# Reading a Nanobody Interface, Swap by Swap

The binder covers a helical surface on a saposin B-type domain-containing protein from Aspergillaceae, where acidic side chains lie among polar and hydrophobic ones. All structures and changes in binding described here are computed predictions, not laboratory measurements.

Target sequence: MKLTLLTMLSALSVTWAIPFTSGADNVLARRDAECDFCKDVNGRMIQEIGNFRTEEKIVSTLENICSLYKRSEQSKCDNFIEKNANELIHILVEESDPSAACTLLGSCV

Starting nanobody (VHH): QVQLVESGGGLVQAGGSLRLSCAASGRTFSRYNMGWFRQAPGKEREFVAAIGRFGRNTYYADSVKGRFTISRDNAKNTVYLQMNSLKPEDTAVYYCAAVRKFSEYLTEEDYDYWGQGTQVTVSS

In silico complex, binder last:
């Protein structure tokens, strides 16, 4: 029950959300810059989380992640986290590829 | 960028309770991890409690564990310190502070913004 539910729901739910919420944004040239930043943040998150993919570890990593950026980039990181933290807590429990995480968030194609 | 103002201090008898509040001004309170420190006369400022920006992770000094509870309400831009079972040795000026980092090992030098403090006096 638990394994079957996990595999089917994760794949289907993510696919449905992305096409409807980001269609116009996915074709814009500015989406490339947003996608690149999303992948940079998620790459750092995944590296800091390591092999322990619990909500507790993800939350503690989110508490520190923007402090790893230069001061000139911290507001950009803060805006990203403010928008995406709730979804990231759930996505990063399973997802270890920054590009896939960012597609699920709607920042990448 | 963040201005912090503590309130709720006062005179209370031993065994009593007080709730301190720290109101933050500025648009960015939810981006900061928060802490409480205190300074008794003639002593160095010491750590009391800390809470992460999402309100989930907390740390306490051993001297206050089980008696004090830190919490926050990001919608109200406020952090709280509920102080129960107060003792005369809890007498101090209590300071609210804000920082970007969060770990068990942060010292007062790590904190970026500080309030002006509120006096707590516990009489026997």
């Amino acid at each position: 029950m638990k394994l079957t539910l996990l595999t089917m729901l994760s794949a289907l739910s993510v696919t449905w959300a992305i096409p409807f919420t980001s269609g116009a944004d996915n074709v814009l040239a500015r989406r490339d810059a947003e996608c690149d930043f999303c992948k940079d943040v998620n790459g750092r998150m995944i590296q800091e989380i390591g092999n322990f993919r619990t909500e507790e570890k993800i939350v503690s990593t989110l508490e520190n992640i923007c402090s790893l950026y230069k001061r000139s980039e911290q507001s950009k990181c803060d805006n990203f986290i403010e928008k995406n933290a709730n979804e990231l807590i759930h996505i990063l429990v399973e997802e270890s590829d920054p590009s896939a995480a960012c597609t699920l968030l709607g920042s990448c194609v | 960028q963040v201005q912090l103002v503590e309130s709720g201090g006062g005179l209370v008898q031993a065994g009593g309770s007080l709730r301190l509040s720290c109101a933050a001004s500025g648009r960015t309170f939810s981006r900061y991890n928060m802490g409480w420190f205190r300074q008794a006369p003639g002593k160095e400022r010491e750590f009391v409690a800390a809470i992460g920006r999402f309100g989930r992770n907390t740390y306490y000094a051993d001297s206050v564990k089980g008696r004090f509870t830190i919490s926050r309400d990001n919608a109200k831009n406020t952090v709280y310190l509920q102080m129960n079972s107060l003792k005369p040795e809890d007498t101090a000026v209590y300071y609210c502070a804000a920082v970007r980092k969060f770990s068990e090992y942060l010292t007062e030098e790590d904190y970026d913004y500080w309030g002006q403090g509120t006096q707590v006096t516990v009489s026997s």

Residues are numbered sequentially along each chain, not by an antibody scheme. Each round makes one or more swaps in the working design, the best binder so far.

## Round 1

In CDR2, binder Asn57 lies against target Glu63 and hydrogen-bonds to it. What does Asn57Pro do?

Result: Predicted affinity is lower, and Asn57 stays. The variant has no reliable placement on the target. Proline cannot donate a hydrogen bond, and in this setting it apparently offers too little in return.

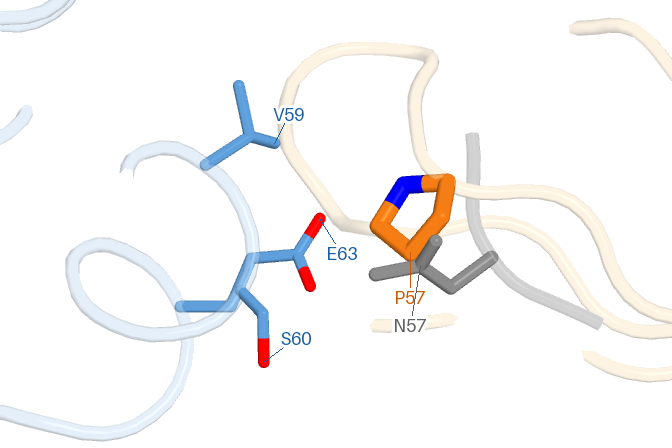
Asn57Pro near target Val59, Ser60 and Glu63, with the old side chain gray, the new one orange and target residues blue. The close-ups each come from a single predicted structure, whose polar contacts are dashed; the text counts only contacts that most of the models share.

## Round 2

Binder Arg31, in CDR1, rests on target Asp78, forms salt bridges with Asp78 and Glu82, and hydrogen-bonds to Asn79. How does Arg31Lys fare?

Result: The calculation disfavors it, so Arg31 remains. No trustworthy bound structure emerges. Lysine keeps the charge, which suggests that arginine's reach and broad hydrogen-bonding tip also matter.

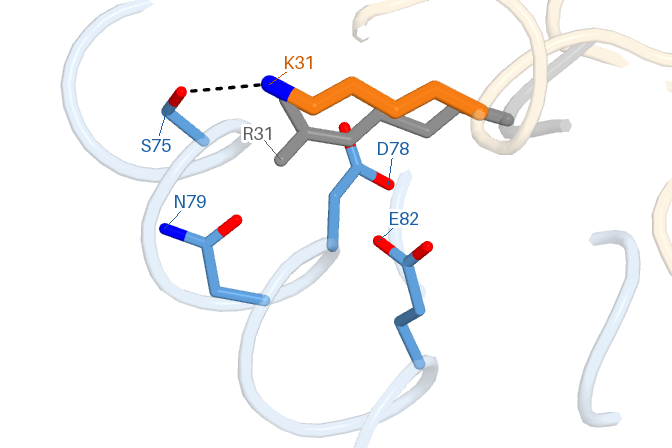
Arg31Lys beside target Asp78, Asn79 and Glu82.

## Round 3

Binder Arg53, in CDR2, presses against target Glu63 and forms a salt bridge with Asp78. What follows from Arg53Tyr?

Result: The swap is predicted to diminish binding and is dropped. Its contacts are uncertain, but neutral tyrosine cannot keep a salt bridge that this design may rely on.

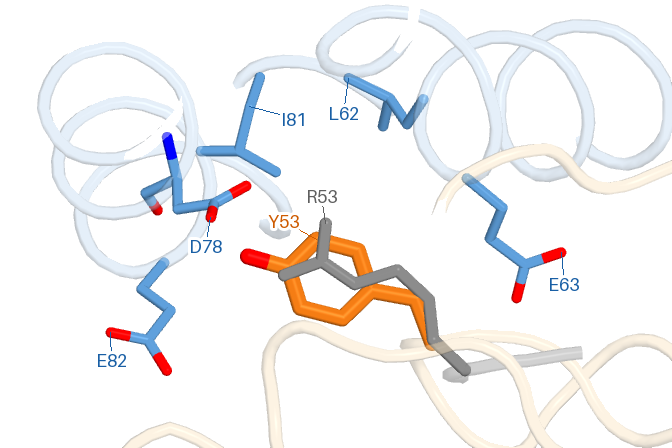
Arg53Tyr with target Glu63, Asp78 and Glu82.

## Round 4

Binder Val99, in CDR3, makes no lasting contact with the target. What is the effect of Val99Gly?

Result: Predicted affinity is higher, and Gly99 joins the working design. Glycine has no steady target partner either, so direct contacts do not explain the gain. Its flexibility might let the loop settle differently.

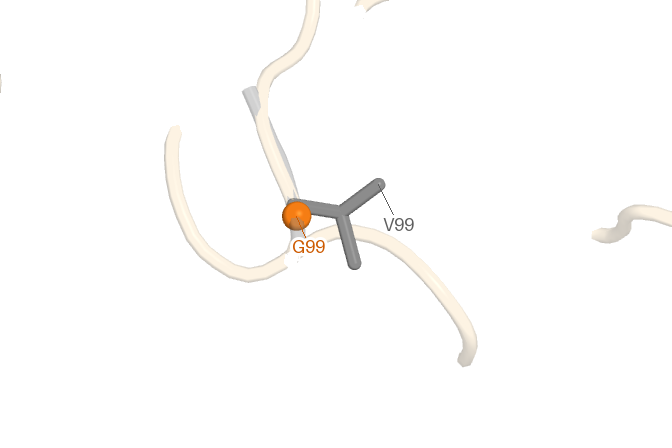
Val99Gly, with no target residue close enough to draw.

## Round 5

Binder Arg100 lies along target Ser67 and Gln74, hydrogen-bonds to Gln74 and pairs with the charge of Asp78. What happens with Arg100Pro?

Result: This swap is disfavored by the calculation and set aside. The binder's position becomes uncertain. Proline removes the charge and restricts the backbone, and either could be costly.

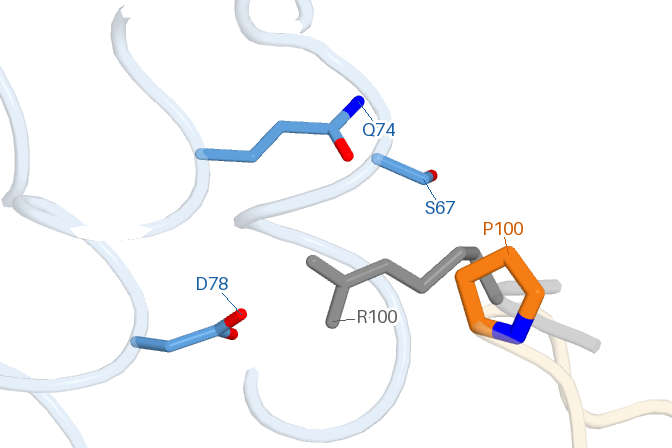
Arg100Pro near target Ser67, Gln74 and Asp78.

## Round 6

Binder Arg56, in CDR2, leans on target Val59 in the working design. How does Arg56Tyr compare?

Result: It is predicted to boost binding and is carried forward. Tyr56 lies against target Val59 and Ser60, hydrogen-bonds to the backbone of Glu56, and uses its own backbone to bond with Glu63. The backbones of binder Phe54 and Gly55 also gain hydrogen bonds to target Glu63, and binder Asn57 gains one to target Ser60.

Meanwhile, binder Asn33 and Phe102 lose their contacts with target Glu63, and Phe102 its bond to target Asn64. The ring probably suits the nonpolar valine and helps seat the CDR2 backbone around the glutamate.

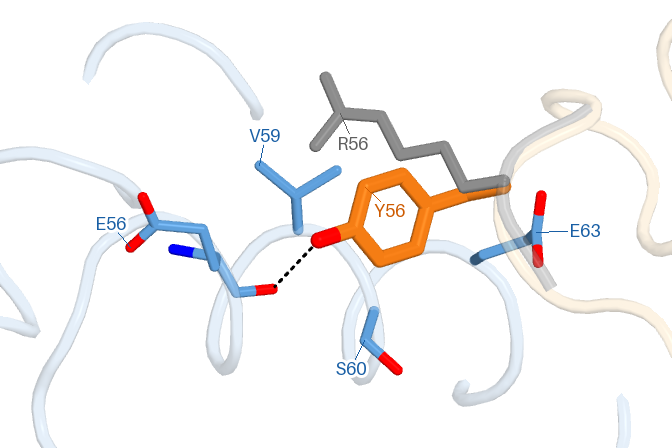
Arg56Tyr with target Glu56, Val59, Ser60 and Glu63, the old binder laid onto the new pose.

## Round 7

Binder Phe54 sits against target Leu62 and Glu63, with a backbone hydrogen bond to Glu63. What does adding a hydroxyl through Phe54Tyr do?

Result: Predicted affinity is much lower, and Phe54 stays. The binder shifts, leaving Tyr54 against target Val59 and Glu63 with its backbone bond intact. Binder Arg31 loses its packing with target Asp78 and its bond to Asn79, while binder Asn57 no longer rests on target Glu63. The hydroxyl may be hard to accommodate in this largely hydrophobic spot.

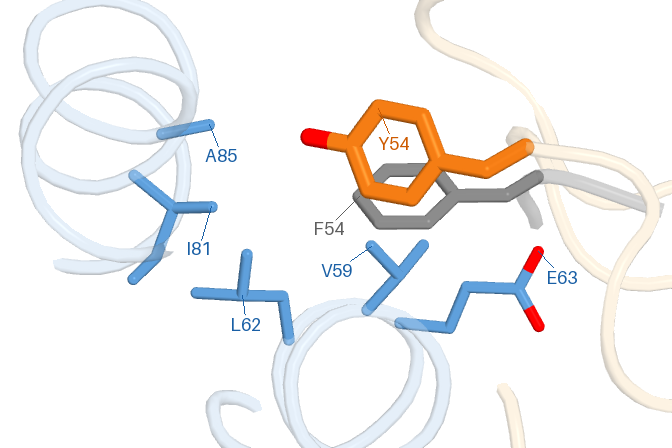
Phe54Tyr among target Val59, Leu62, Glu63, Ile81 and Ala85.

## Round 8

Binder Arg53 now forms salt bridges with target Asp78 and Glu82 while touching Glu63. How does Arg53Phe fare?

Result: The calculation strongly disfavors it, and the working design is unchanged. No dependable pose is found. With the rest of this binder as it is, the lost salt bridges seem to go uncompensated.

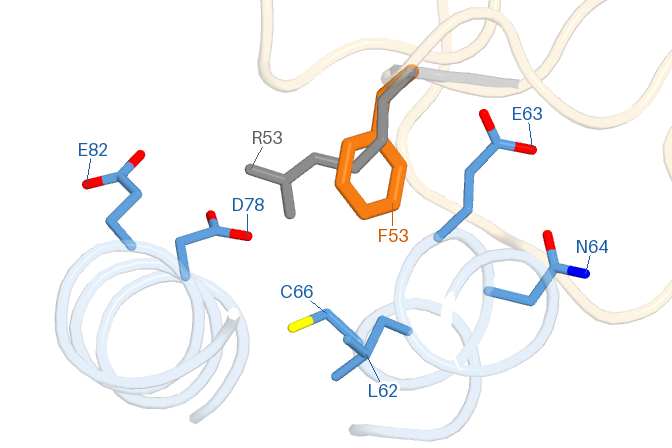
Arg53Phe laid onto the earlier design's pose, near target Glu63, Asp78 and Glu82.

## Round 9

Binder Arg31 and Arg53 both pair with target Asp78 and Glu82, while binder Asn57 hydrogen-bonds to target Ser60 and Glu63. What do Arg31Lys, Arg53Phe and Asn57Pro do together?

Result: The combination is predicted to diminish binding greatly and is discarded. It cannot be placed with confidence. Disrupted polar contacts are a plausible cause, though no single swap can be blamed.

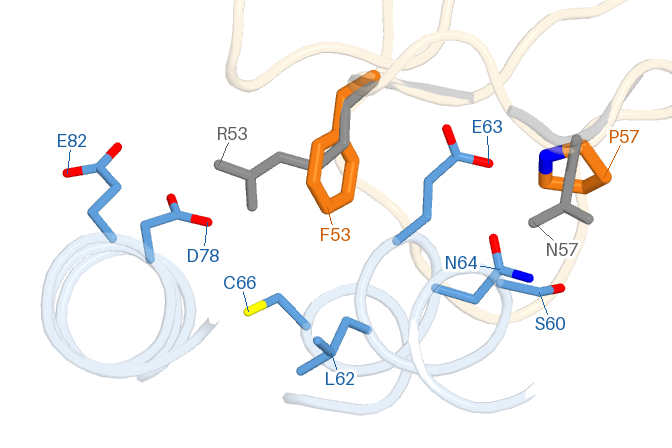
Arg53Phe and Asn57Pro laid onto the earlier pose, with target Ser60, Glu63, Asp78 and Glu82.

## Round 10

Binder Arg31 still engages target Asp78, Asn79 and Glu82. What comes of Arg31Tyr?

Result: Predicted affinity is far lower, so Arg31 is retained. The new contacts are unresolved. Taken with the lysine result, this suggests that the acidic patch prefers both arginine's charge and its shape.

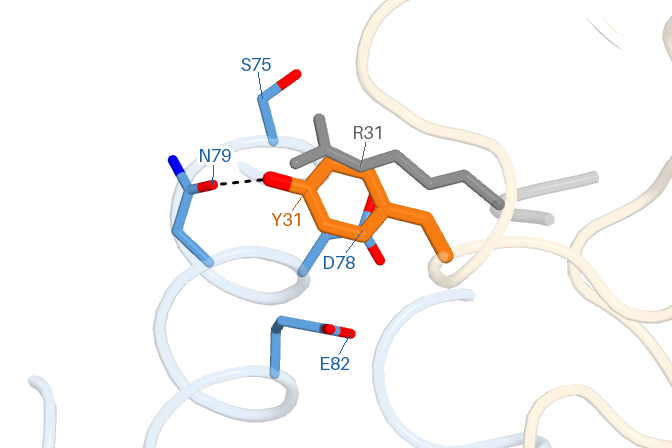
Arg31Tyr beside target Asp78, Asn79 and Glu82.

## Round 11

Binder Arg53 pairs with target Asp78 and Glu82, binder Asn57 bonds to target Ser60 and Glu63, and binder Tyr105, in CDR3, has no steady target contact. What do Arg53Phe, Asn57Pro and Tyr105Ser do together?

Result: They are predicted to boost binding greatly, and all three enter the working design. In a shifted pose, Phe53 lies against target Glu63 and makes a backbone hydrogen bond to it. Pro57 rests on target Glu56, Val59 and Ser60, while Ser105 has no lasting target partner.

Binder Asn33 regains its bond to the backbone of target Glu63, and binder Phe54 reaches target Val59 and Ala85. Lost are the bonds from binder Arg31 to target Asn79 and from binder Gly55 to target Glu63, along with the packing of binder Tyr56 against target Ser60.

Arg53Phe and Asn57Pro are each disfavored alone, so the swaps probably depend on one another, trading polar contacts for closer packing. Round 9 differs at both binder positions 31 and 105, so it does not isolate the role of Ser105.

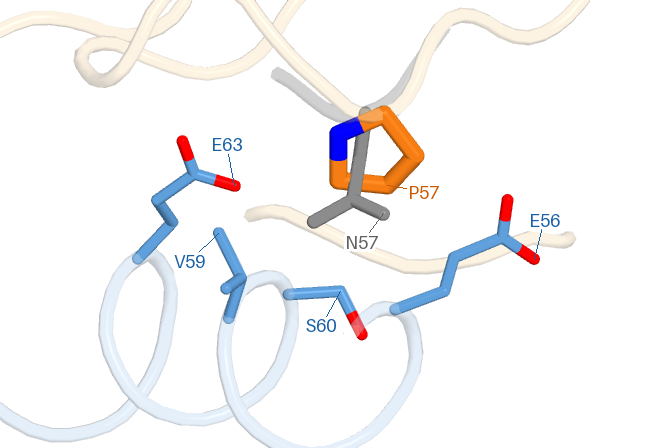
Asn57Pro with target Glu56, Val59, Ser60 and Glu63, the old binder laid onto the new pose.

## Round 12

Binder Phe102, in CDR3, covers target Ser60 and Glu63, and its backbone hydrogen-bonds to Asn64. What is the effect of Phe102Lys?

Result: The swap is strongly disfavored by the calculation and is not kept. No reliable complex is obtained. Even with acidic residues nearby, a flexible charged chain seems a poor substitute for the ring's flat surface.

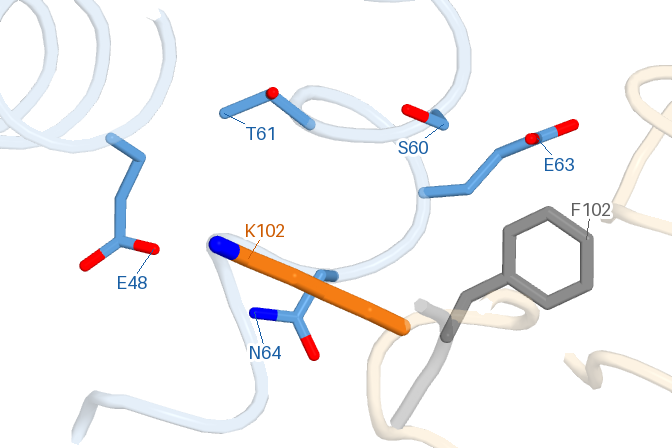
Phe102Lys laid onto the earlier pose, near target Ser60, Glu63 and Asn64.

## Round 13

Binder Gly52, in CDR2, only grazes target Glu63. What happens with Gly52Gln?

Result: Predicted affinity is much lower, and Gly52 stays. The variant's placement is uncertain. Glutamine may crowd the glutamate or disturb a loop shape that glycine permits.

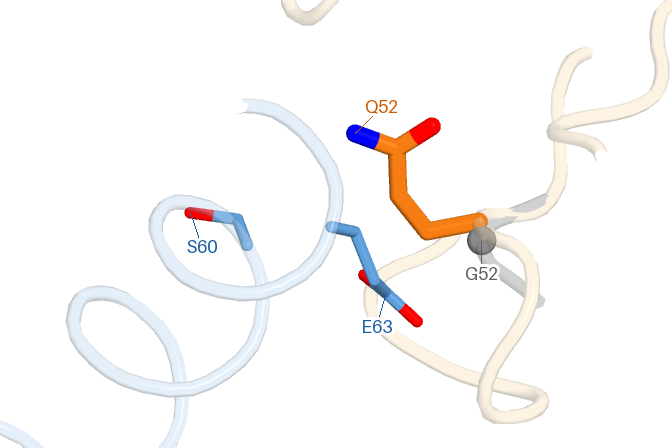
Gly52Gln laid onto the earlier pose, beside target Ser60 and Glu63.

## Round 14

Binder Arg31 touches target Asp78 and forms a salt bridge with Glu82. Binder Tyr56 lies against target Glu55 and Val59, hydrogen-bonding to Glu55, and binder Phe102 covers target Ser60 and Glu63. How do Arg31Val, Tyr56Ala and Phe102Pro fare together?

Result: The calculation heavily disfavors the set, which is dropped. It yields no convincing pose. Losing a charge and two rings probably strips away much of the interface, but the individual costs cannot be separated.

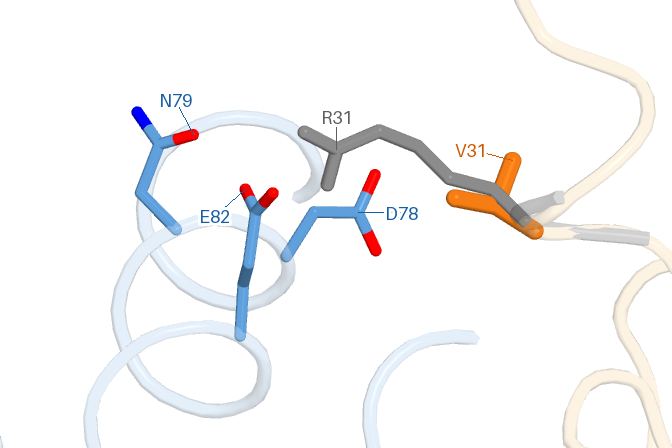
Arg31Val laid onto the earlier pose, with target Asp78, Asn79 and Glu82.

## Round 15

Binder Phe54 now nestles among target Val59, Leu62, Glu63, Ile81 and Ala85, keeping its backbone bond to Glu63. What does Phe54Leu do?

Result: It is predicted to diminish binding sharply, so Phe54 remains. Leucine's contacts cannot be assigned reliably. With tyrosine also disfavored, the site appears to need the size and shape of a nonpolar ring.

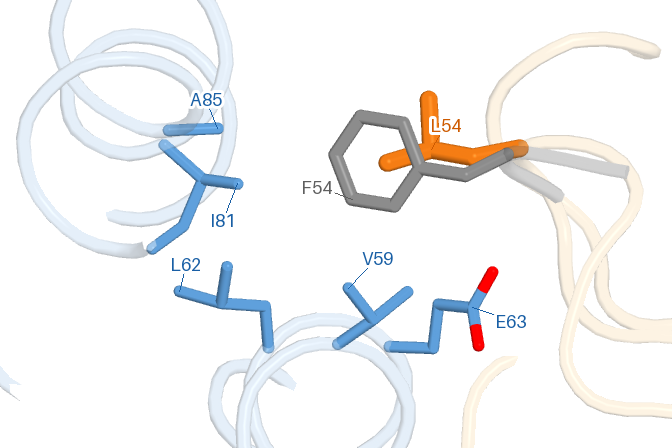
Phe54Leu laid onto the earlier pose, among target Val59, Leu62, Ile81 and Ala85.

## Round 16

Binder Phe54 occupies the patch around target Leu62, binder Tyr56 meets target Glu55 and Val59, and binder Phe102 meets target Ser60 and Glu63. What follows from Phe54Leu, Tyr56Met and Phe102Leu?

Result: Predicted affinity is far lower, and none is adopted. The bound arrangement is unclear. Hydrophobic chains may not reproduce the fit of rings, although Phe54Leu is so costly alone that little can be concluded about the other two.

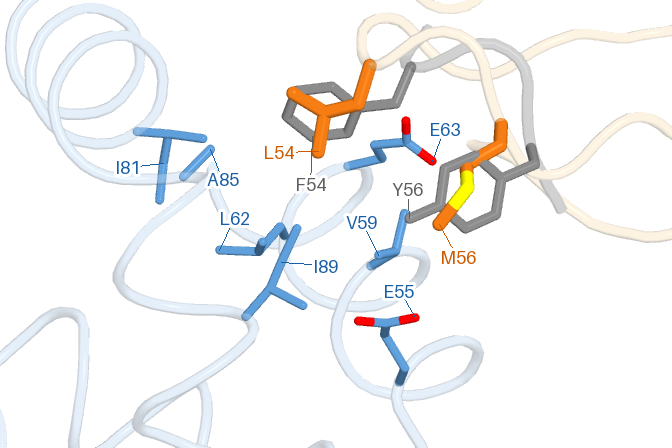
Phe54Leu and Tyr56Met near target Glu55, Val59, Leu62 and Ala85.

## Round 17

Binder Phe53 rests on target Glu63 and bonds to it through the backbone. How does Phe53Arg, which restores the starting residue, compare?

Result: The reversal is strongly disfavored by the calculation, and Phe53 stays. No secure pose shows whether the old salt bridges return. Set beside round 8, this suggests that the preference here depends on context, with phenylalanine fitting better once binder Pro57 and Ser105 are present.

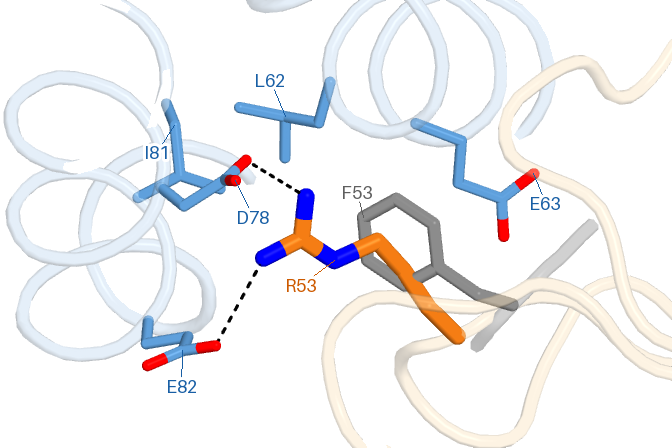
Phe53Arg with target Glu63, Asp78 and Glu82.

## Round 18

Binder Lys101, in CDR3, makes only glancing contact with target Asn64 and Ser67. What comes of Lys101Ser?

Result: This swap is predicted to diminish binding greatly and is left out. The variant has no dependable placement, and such light contacts do not explain the loss. Lysine might contribute through loop shape or longer-range attraction to the acidic surface.

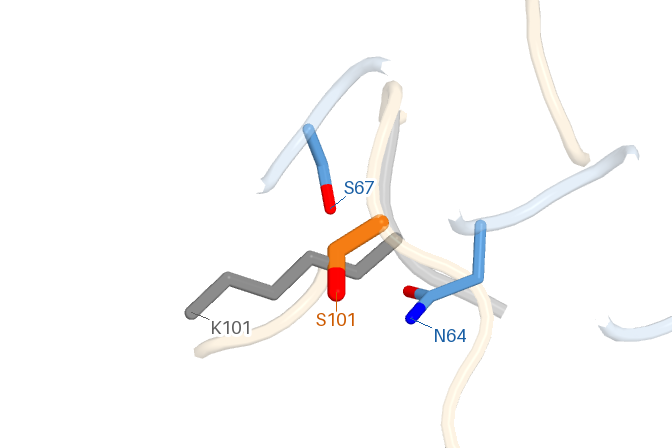
Lys101Ser laid onto the earlier pose, beside target Asn64 and Ser67.

## Round 19

Binder Phe53 contacts target Glu63, binder Phe54 sits in the patch around target Leu62, and binder Tyr56 meets target Glu55 and Val59. What do Phe53Arg, Phe54Tyr and Tyr56Asp do together?

Result: Predicted affinity is much lower, and the working design stands. The new contacts are uncertain. The first two swaps are each disfavored in earlier rounds, and aspartate may be repelled by target Glu55, but their shares are unknown.

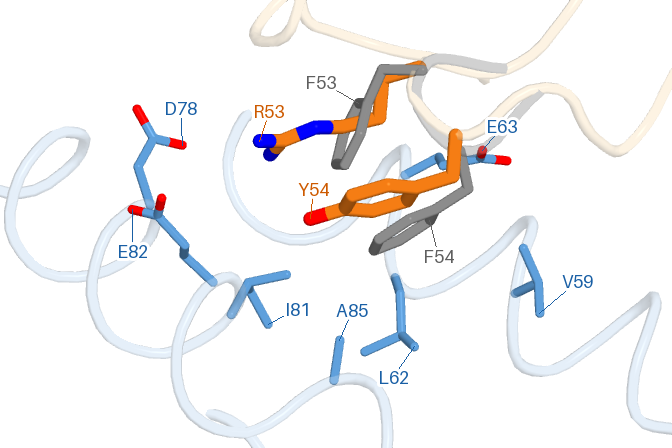
Phe54Tyr and Phe53Arg laid onto the earlier pose, near target Leu62, Glu63, Asp78 and Ala85.

## The final design and what the target wants

The best design overall comes from round 11 and carries Arg53Phe, Arg56Tyr, Asn57Pro, Val99Gly and Tyr105Ser. Its predicted affinity is far higher than that of the starting nanobody, and its interface is modelled with confidence.

Final sequence: QVQLVESGGGLVQAGGSLRLSCAASGRTFSRYNMGWFRQAPGKEREFVAAIGFFGYPTYYADSVKGRFTISRDNAKNTVYLQMNSLKPEDTAVYYCAAGRKFSESLTEEDYDYWGQGTQVTVSS

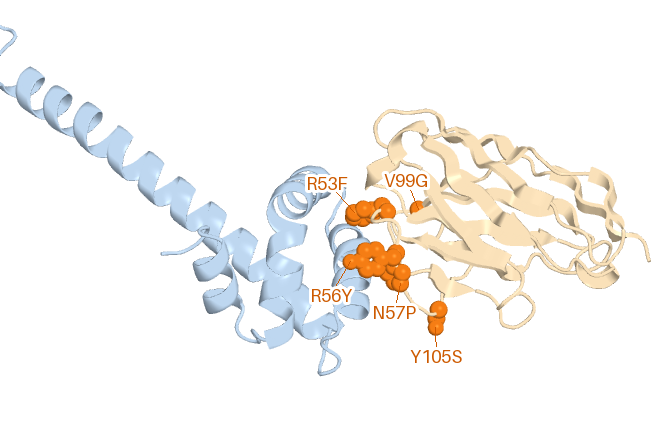
The whole final complex, with the target pale blue, the binder pale orange and the side chains that differ from the start as orange spheres.

The predictions favor a binder that surrounds target Glu63. Binder Phe53, Phe54 and Phe102 lie against it, the backbones of the first two hydrogen-bond to it, and binder Asn33 bonds to its backbone. For the hydrophobic patch of target Val59, Leu62, Ile81 and Ala85, they favor phenylalanine at binder position 54. Nearby, tyrosine is favored over arginine at binder position 56, where it offers a ring to target Val59 and a hydrogen bond to Glu55.

For target Asp78 and Glu82, the favored partners are arginines at binder positions 100 and 31. Binder Gly52, Gly99 and Lys101 are also preferred over the alternatives tried, despite little direct contact. Phe53, Pro57 and Ser105 are best treated as a set.

The predictions argue against replacing binder Arg31, even with lysine, putting proline at position 100, adding bulk at 52, giving up the ring at 102, or making the side chain at 54 smaller or more polar. Overall, they favor well-fitted rings at the centre of this surface and arginines at its acidic edge.